The target is the molybdopterin synthase sulfur carrier subunit from Planctomycetales.

Target sequence: MKITVRIPSVLRSCCGGTTEFSLNATNVNTALERIEQDYPSLYTSICNETGSVRQHINLFVNSGLVCGEDFKRPFQSEDILYIFQAVSGG

Starting nanobody, numbered sequentially rather than by an antibody scheme: DVQLVESGGGLVQAGGSLGLSCAASGTIKNVLQVGWYRQAPGKQREMVATSFIFLQQMYADSAKGRFTISRDNAKNTVYLQMNSLKPEDTAVYYCNYAQEISDETVDSYWGQGTQVTVSS

Here is the predicted structure of the unmutated complex.
């Protein structure tokens, strides 16, 4: 599936200043693998050394916060992966 | 702080229906999204249904056509109507509010969960 990744302003320098880009992936896990390959600075900003999403980052697919099993859920056509900052706790 | 309290869970036979409620209290601001998630035994939490302000609702494939999310903004309450329940729907159901704290910063809150058990 071709999806759109939306980048928050604080991370845009990691990908040449763009606000968004397209990539081909089947689910969030494969999207993160593609980001690791194509945008390594962005990847290290959103994921830790074990490949988990950092606590200060929230991922959304369309309107849904990505939790647990959602990382393996297949994308639909024209899905948008949002990268947001989060406040820990609360 | 936002506090969320789920209710309406219980034991039901396959093919039955349950209605879940999530009452929100506290400092409720720019709510971007409300949603229902579930965690079945031996699995991680997953999205079931979400509702974005001014956007269409989103459902997991397993919930489409059977579950309906709705909200009552005056009561700060979100509902999940679950019909045609299956044993695979057995899980703890959590409600989630996502609020915009500042530009591109989104925080979320979770309830303690309500158990739904569907017997065959």

All structures and outcomes here are computed, and none has been measured.

## Position 96 and the end of CDR3

What happens when the binder has threonine in place of Asn96, leucine in place of Asp107, tyrosine in place of Ser108 and arginine in place of Tyr109? The mutant ranks lower than the starting design, which remains the template, the best design so far. Asp107 lay against target Val87 and Tyr109 against target Gly90, but the mutant has no reliable pose to explain the loss.

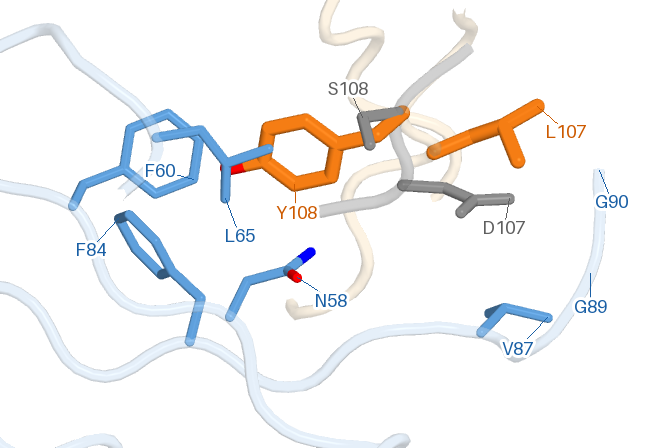
Leu107 and Tyr108 overlaid on the earlier pose near target Val87 and Gly90, with old side chains gray, new ones orange and target residues blue. In every panel, a dashed line is a polar contact in that particular model; a bond that most other predictions lack is treated as absent in the text.

## Positions 52 and 105

How does tyrosine in place of Phe52 fare with proline in place of Thr105? Predicted binding is weaker, and the pose is uncertain. Phe52 touched target Ser63, and Thr105 target Gln85 and Ala86. Proline might distort CDR3 beside that strand, though neither edit is isolated.

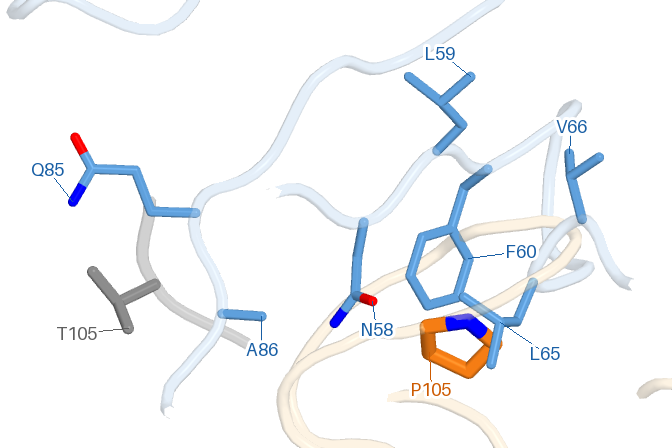
Pro105 overlaid on the earlier pose near target Gln85 and Ala86.

## Position 58 and CDR3

What about leucine in place of Met58, histidine in place of Glu104, glutamine in place of Val106 and phenylalanine in place of Asp107? Together they are expected to hurt. No dependable pose emerges, but histidine removes the acid that paired with target Arg12, and glutamine is polar where valine met target Phe60 and Phe84.

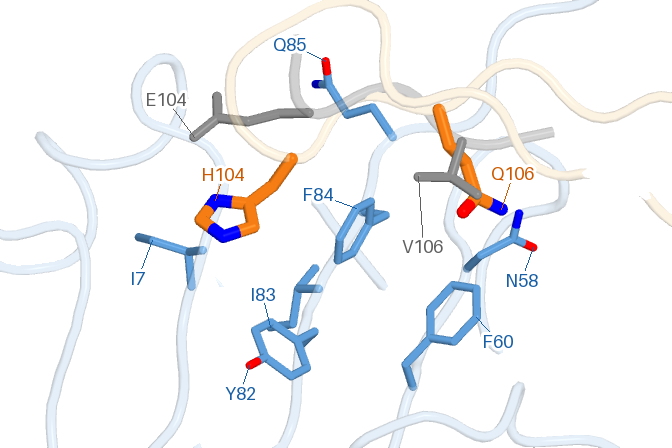
His104 and Gln106 with target Phe60, Phe84 and Gln85.

## Polar swaps in CDR1 and CDR3

Does the binder gain from aspartate in place of Gln33, leucine in place of Asn96, serine in place of Glu104 and asparagine in place of Tyr109? It scores below the template, without a trustworthy pose. Gln33 hydrogen-bonded to target Ser63 and Glu104 to target Ser9, so disturbing either could contribute.

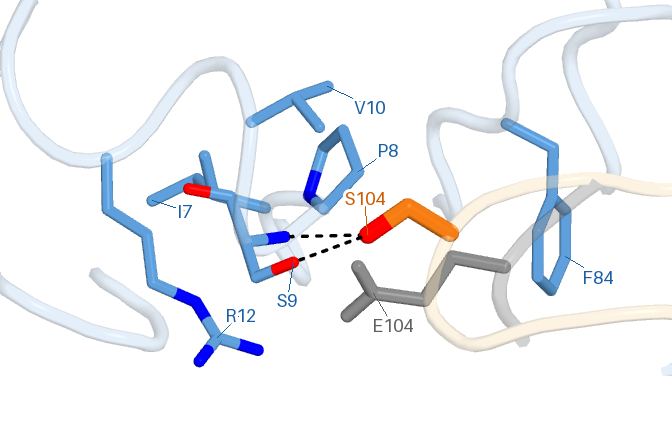
Ser104 with target Pro8, Ser9 and Arg12.

## Position 106 alone

What does leucine in place of Val106 do? This mutant is predicted to bind worse. Valine fitted against target Phe60 and Phe84. Leucine is also hydrophobic, and with no clear pose the drop is unexplained.

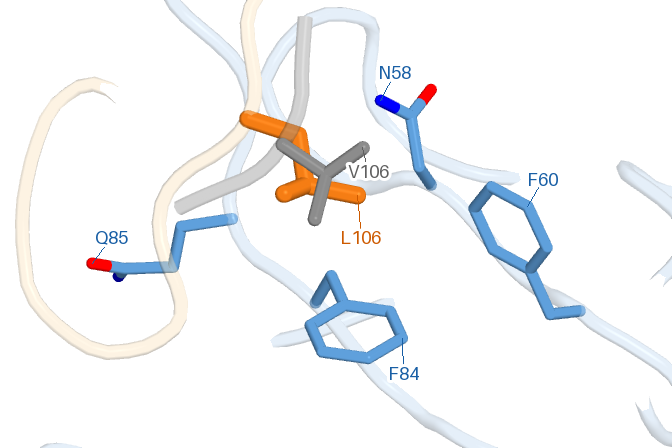
Leu106 with target Phe60 and Phe84.

## Neighbours in CDR1

What follows from phenylalanine in place of Leu32 and serine in place of Gln33? Predicted binding is far stronger, and this becomes the template. Leu32 had no lasting contact, whereas Phe32 nestles against target Phe60, Tyr82 and Phe84, an aromatic patch well suited to another ring. Ser33 keeps the hydrogen bond to the backbone of target Ser63 but leaves Phe60, perhaps making room. The pair shares the credit, and wins despite Glu104 losing its salt bridge to target Arg12.

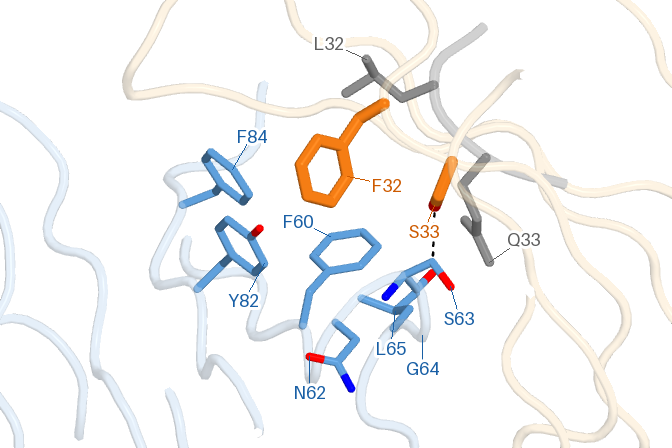
Phe32 and Ser33 with target Phe60, Ser63, Tyr82 and Phe84.

## Position 52 alone

How does alanine in place of Phe52 compare? It ranks higher and is carried forward. The ring lay against target Asn62, Ser63 and Tyr82, while alanine only grazes Ser63. Binder Leu55 and Met58 now reach target Asn62, suggesting that less bulk lets CDR2 settle against this loop.

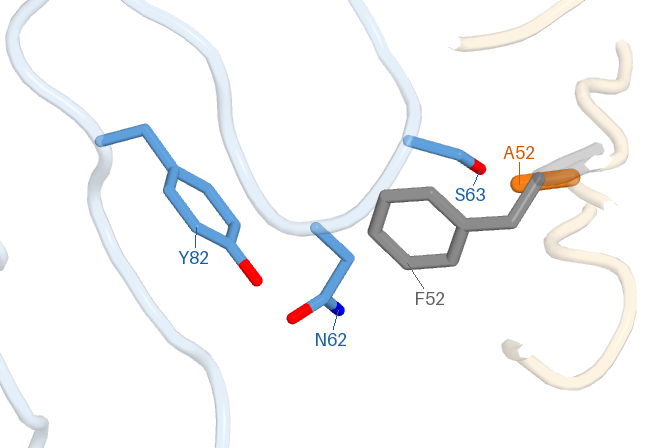
Ala52 with target Asn62, Ser63 and Tyr82.

## Smaller side chains in CDR3

What of serine in place of Thr105 with alanine in place of Val106? The mutant scores far below the template. Ser105 loses close contact with target Gln85 and Ala86, and Ala106 no longer reaches target Phe60. The backbone hydrogen bonds at 106 survive, so lost side-chain packing is the likely cause.

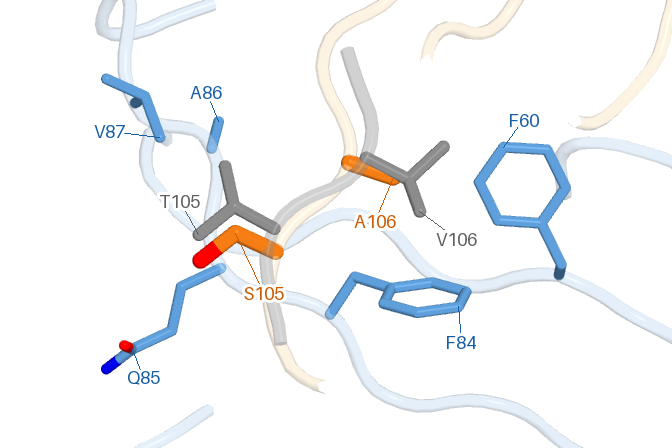
Ser105 and Ala106 with target Phe60, Phe84 and Gln85.

## CDR2 and CDR3 together

What comes of methionine in place of Ala52, asparagine in place of Leu55, glycine in place of Thr105 and glutamate in place of Asp107? The set is expected to hurt. Met52 reaches target Asn62 and Ser63, but Asn55 lets go of both. Gly105 scarcely meets the target strand, and Glu107 loses the hydrogen bond to target Val87. These losses plausibly outweigh the gains.

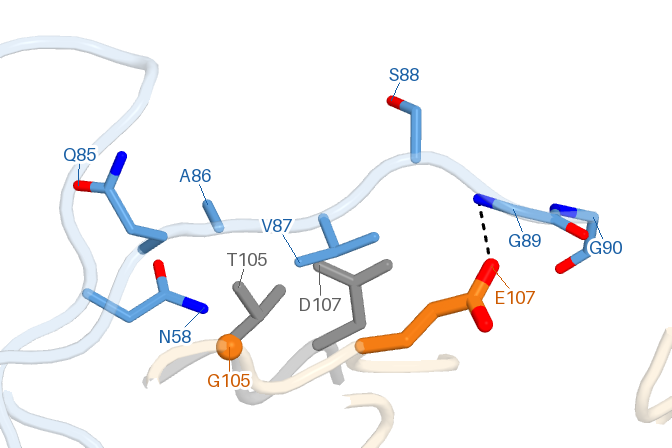
Gly105 and Glu107 with target Gln85, Ala86 and Val87.

## Positions 104 and 106

Does aspartate in place of Glu104, with leucine in place of Val106, shift the prediction? The mutant ranks about level, so the template stays. Asp104 still hydrogen-bonds to target Ser9 and Val10. Leu106 covers target Phe60 and Phe84, trading a backbone hydrogen bond with target Asn58 for one with Val87. Similar chemistry seems to do similar work here.

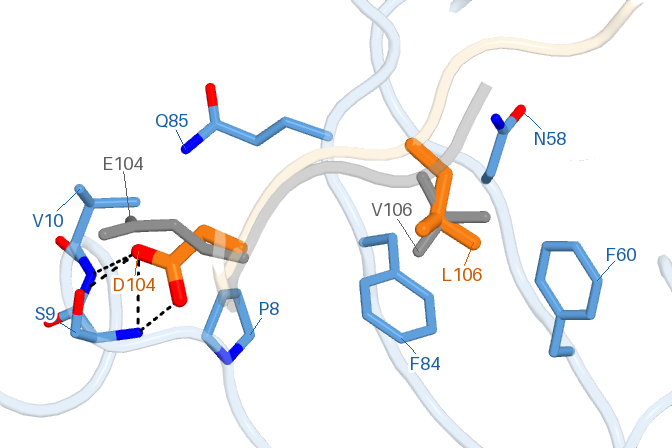
Asp104 and Leu106 with target Ser9, Phe60 and Phe84.

## Amides and a glycine

How does the binder fare with asparagine in place of Thr50, asparagine in place of Asp103, glycine in place of Glu104 and glutamine in place of Asp107? It is predicted to bind worse. Asn50 drops the hydrogen bond to target Ser63, and Gly104 has no side chain for target Pro8, Ser9 or Val10. Asn103 only brushes the target. Gln107 gains a hydrogen bond to the backbone of target Ser88, apparently too little to compensate.

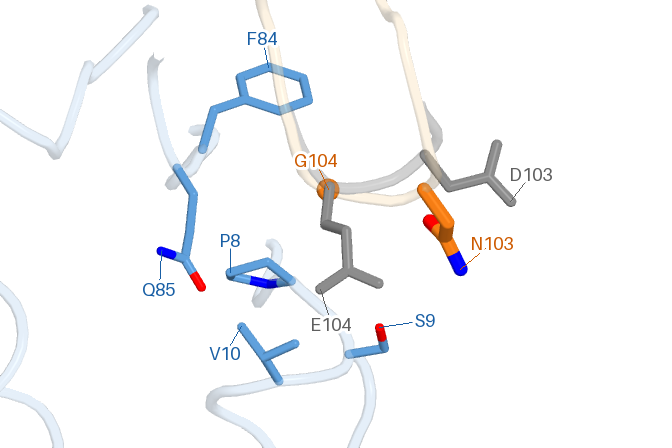
Asn103 and Gly104 with target Pro8, Ser9 and Val10.

## Positions 58, 104, 106 and 107

What results from asparagine in place of Met58, aspartate in place of Glu104, leucine in place of Val106 and glutamine in place of Asp107? The mutant scores above the template and replaces it. Where methionine only packed, binder Asn58 hydrogen-bonds to the backbone of target Val61. Asp104 forms a salt bridge with target Arg12, Leu106 pairs with the backbone of target Gln85 and Val87, and Gln107 bonds to target Ser88 and reaches Gly89. Since the edits at 104 and 106 were neutral as a pair, adding those at 58 and 107 probably tips the balance.

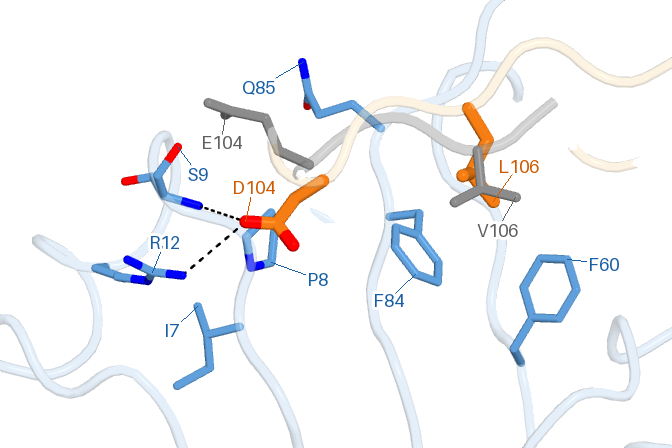
Asp104 and Leu106 with target Arg12, Phe60, Phe84 and Gln85.

## Positions 50 and 56

What about asparagine in place of Thr50 and leucine in place of Gln56? Predicted binding is much weaker. Threonine hydrogen-bonded to both the side chain and backbone of target Ser63, and asparagine loses the backbone bond. Leu56 gives up a faint touch on Ser63. The fit here may be exacting, though these small changes hardly explain so large a drop.

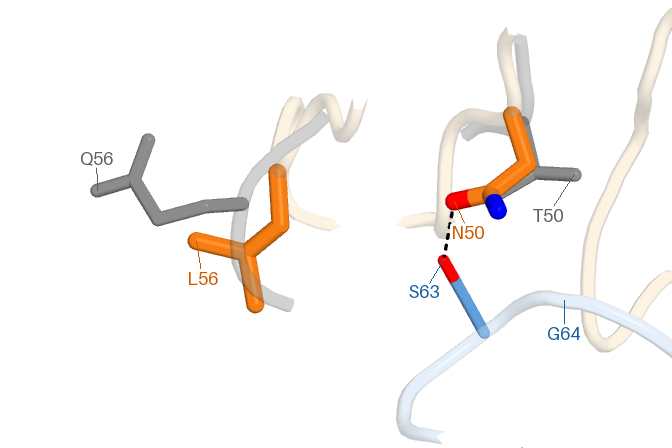
Asn50 and Leu56 with target Ser63 and Gly64.

## Position 58 alone

What is the effect of arginine in place of the binder's Asn58? It ranks lower. Arginine gains a salt bridge with target Asp79 but gives up the hydrogen bond to target Val61, and binder Met47 stops packing against target Arg73. A short backbone-binding amide seems to suit this spot better than a long charged chain.

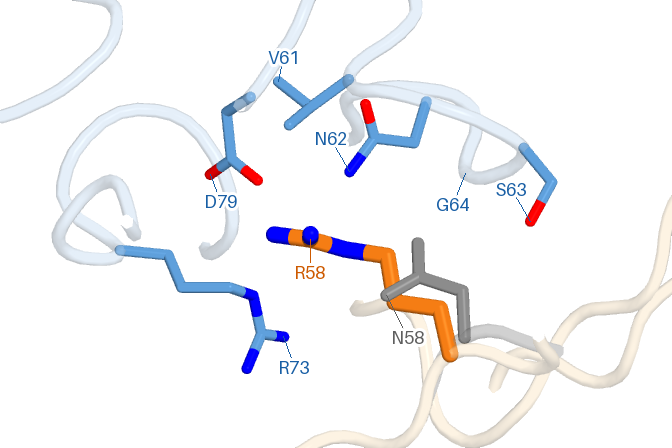
Arg58 with target Val61, Arg73 and Asp79.

## Edits in all three loops

What happens with leucine in place of Phe32, histidine in place of Ser51, tyrosine in place of Asp104 and methionine in place of Gln107? The combination is expected to hurt badly. Leu32 misses target Tyr82, and His51 makes no stable contact. Tyr104 packs against target Ile7, Pro8 and Phe84 but forfeits the bonds to Ser9 and Arg12, while Met107 loses the bond to target Ser88. Hydrophobic bulk appears a poor substitute for those polar links.

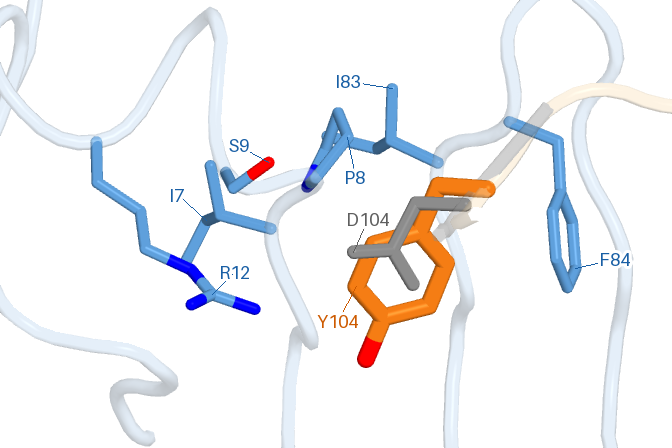
Tyr104 with target Ile7, Pro8, Arg12 and Phe84.

## Positions 32, 52, 100 and 105

How does leucine in place of Phe32 do alongside serine in place of Ala52, tyrosine in place of Glu100 and valine in place of Thr105? The mutant scores below the template. Ser52 and Val105 keep their predecessors' contacts, and Tyr100 gains one with target Phe84. Leu32 again falls short of target Tyr82, a plausible but unisolated cause.

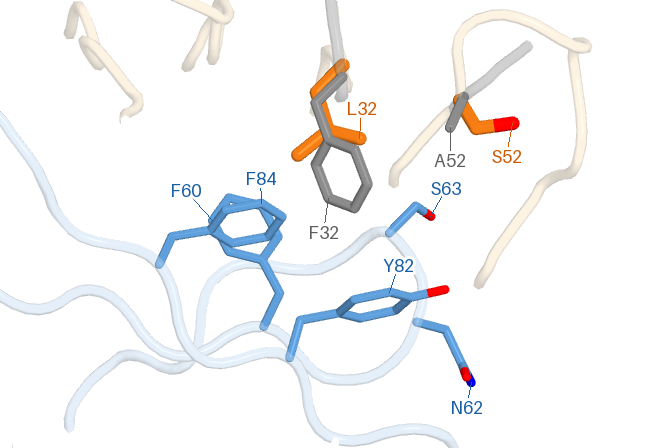
Leu32 and Ser52 with target Phe60, Ser63, Tyr82 and Phe84.

## What the target wants

The best design carries Phe32, Ser33, Ala52, Asn58, Asp104, Leu106 and Gln107. It ranks far higher than the start, with a confidently predicted interface.

Final sequence: DVQLVESGGGLVQAGGSLGLSCAASGTIKNVFSVGWYRQAPGKQREMVATSAIFLQQNYADSAKGRFTISRDNAKNTVYLQMNSLKPEDTAVYYCNYAQEISDDTLQSYWGQGTQVTVSS

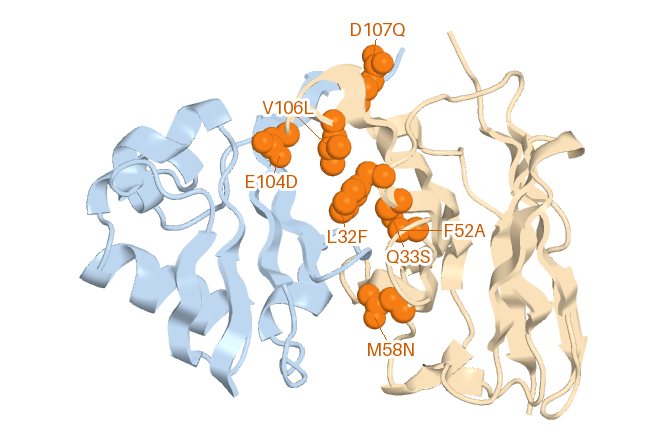
The whole final complex, with the target pale blue, the binder pale orange and side chains changed from the start as orange spheres.

The predictions favor covering the target's aromatic patch of Phe60, Tyr82 and Phe84 with phenylalanine at binder position 32 and a branched hydrophobic residue at 106. Along the target's Val61 to Gly64 stretch, they favor compact side chains: serine at 33, threonine at 50, alanine at 52 and asparagine at 58.

CDR3 pairs with the target backbone from Gln85 to Gly89, with an acid at 104 for target Ser9 and Arg12, threonine at 105 and glutamine at 107. Binder framework residues Tyr37, Lys43 to Met47 and Trp110 meet the target from Leu65 to Arg73, but were never varied.

The predictions argue against bulk at 52 and arginine at 58. Less certainly, because the edits came in groups, they also disfavor leucine at 32, asparagine at 50, losing the acid at 104, and shrinking 105 or 106.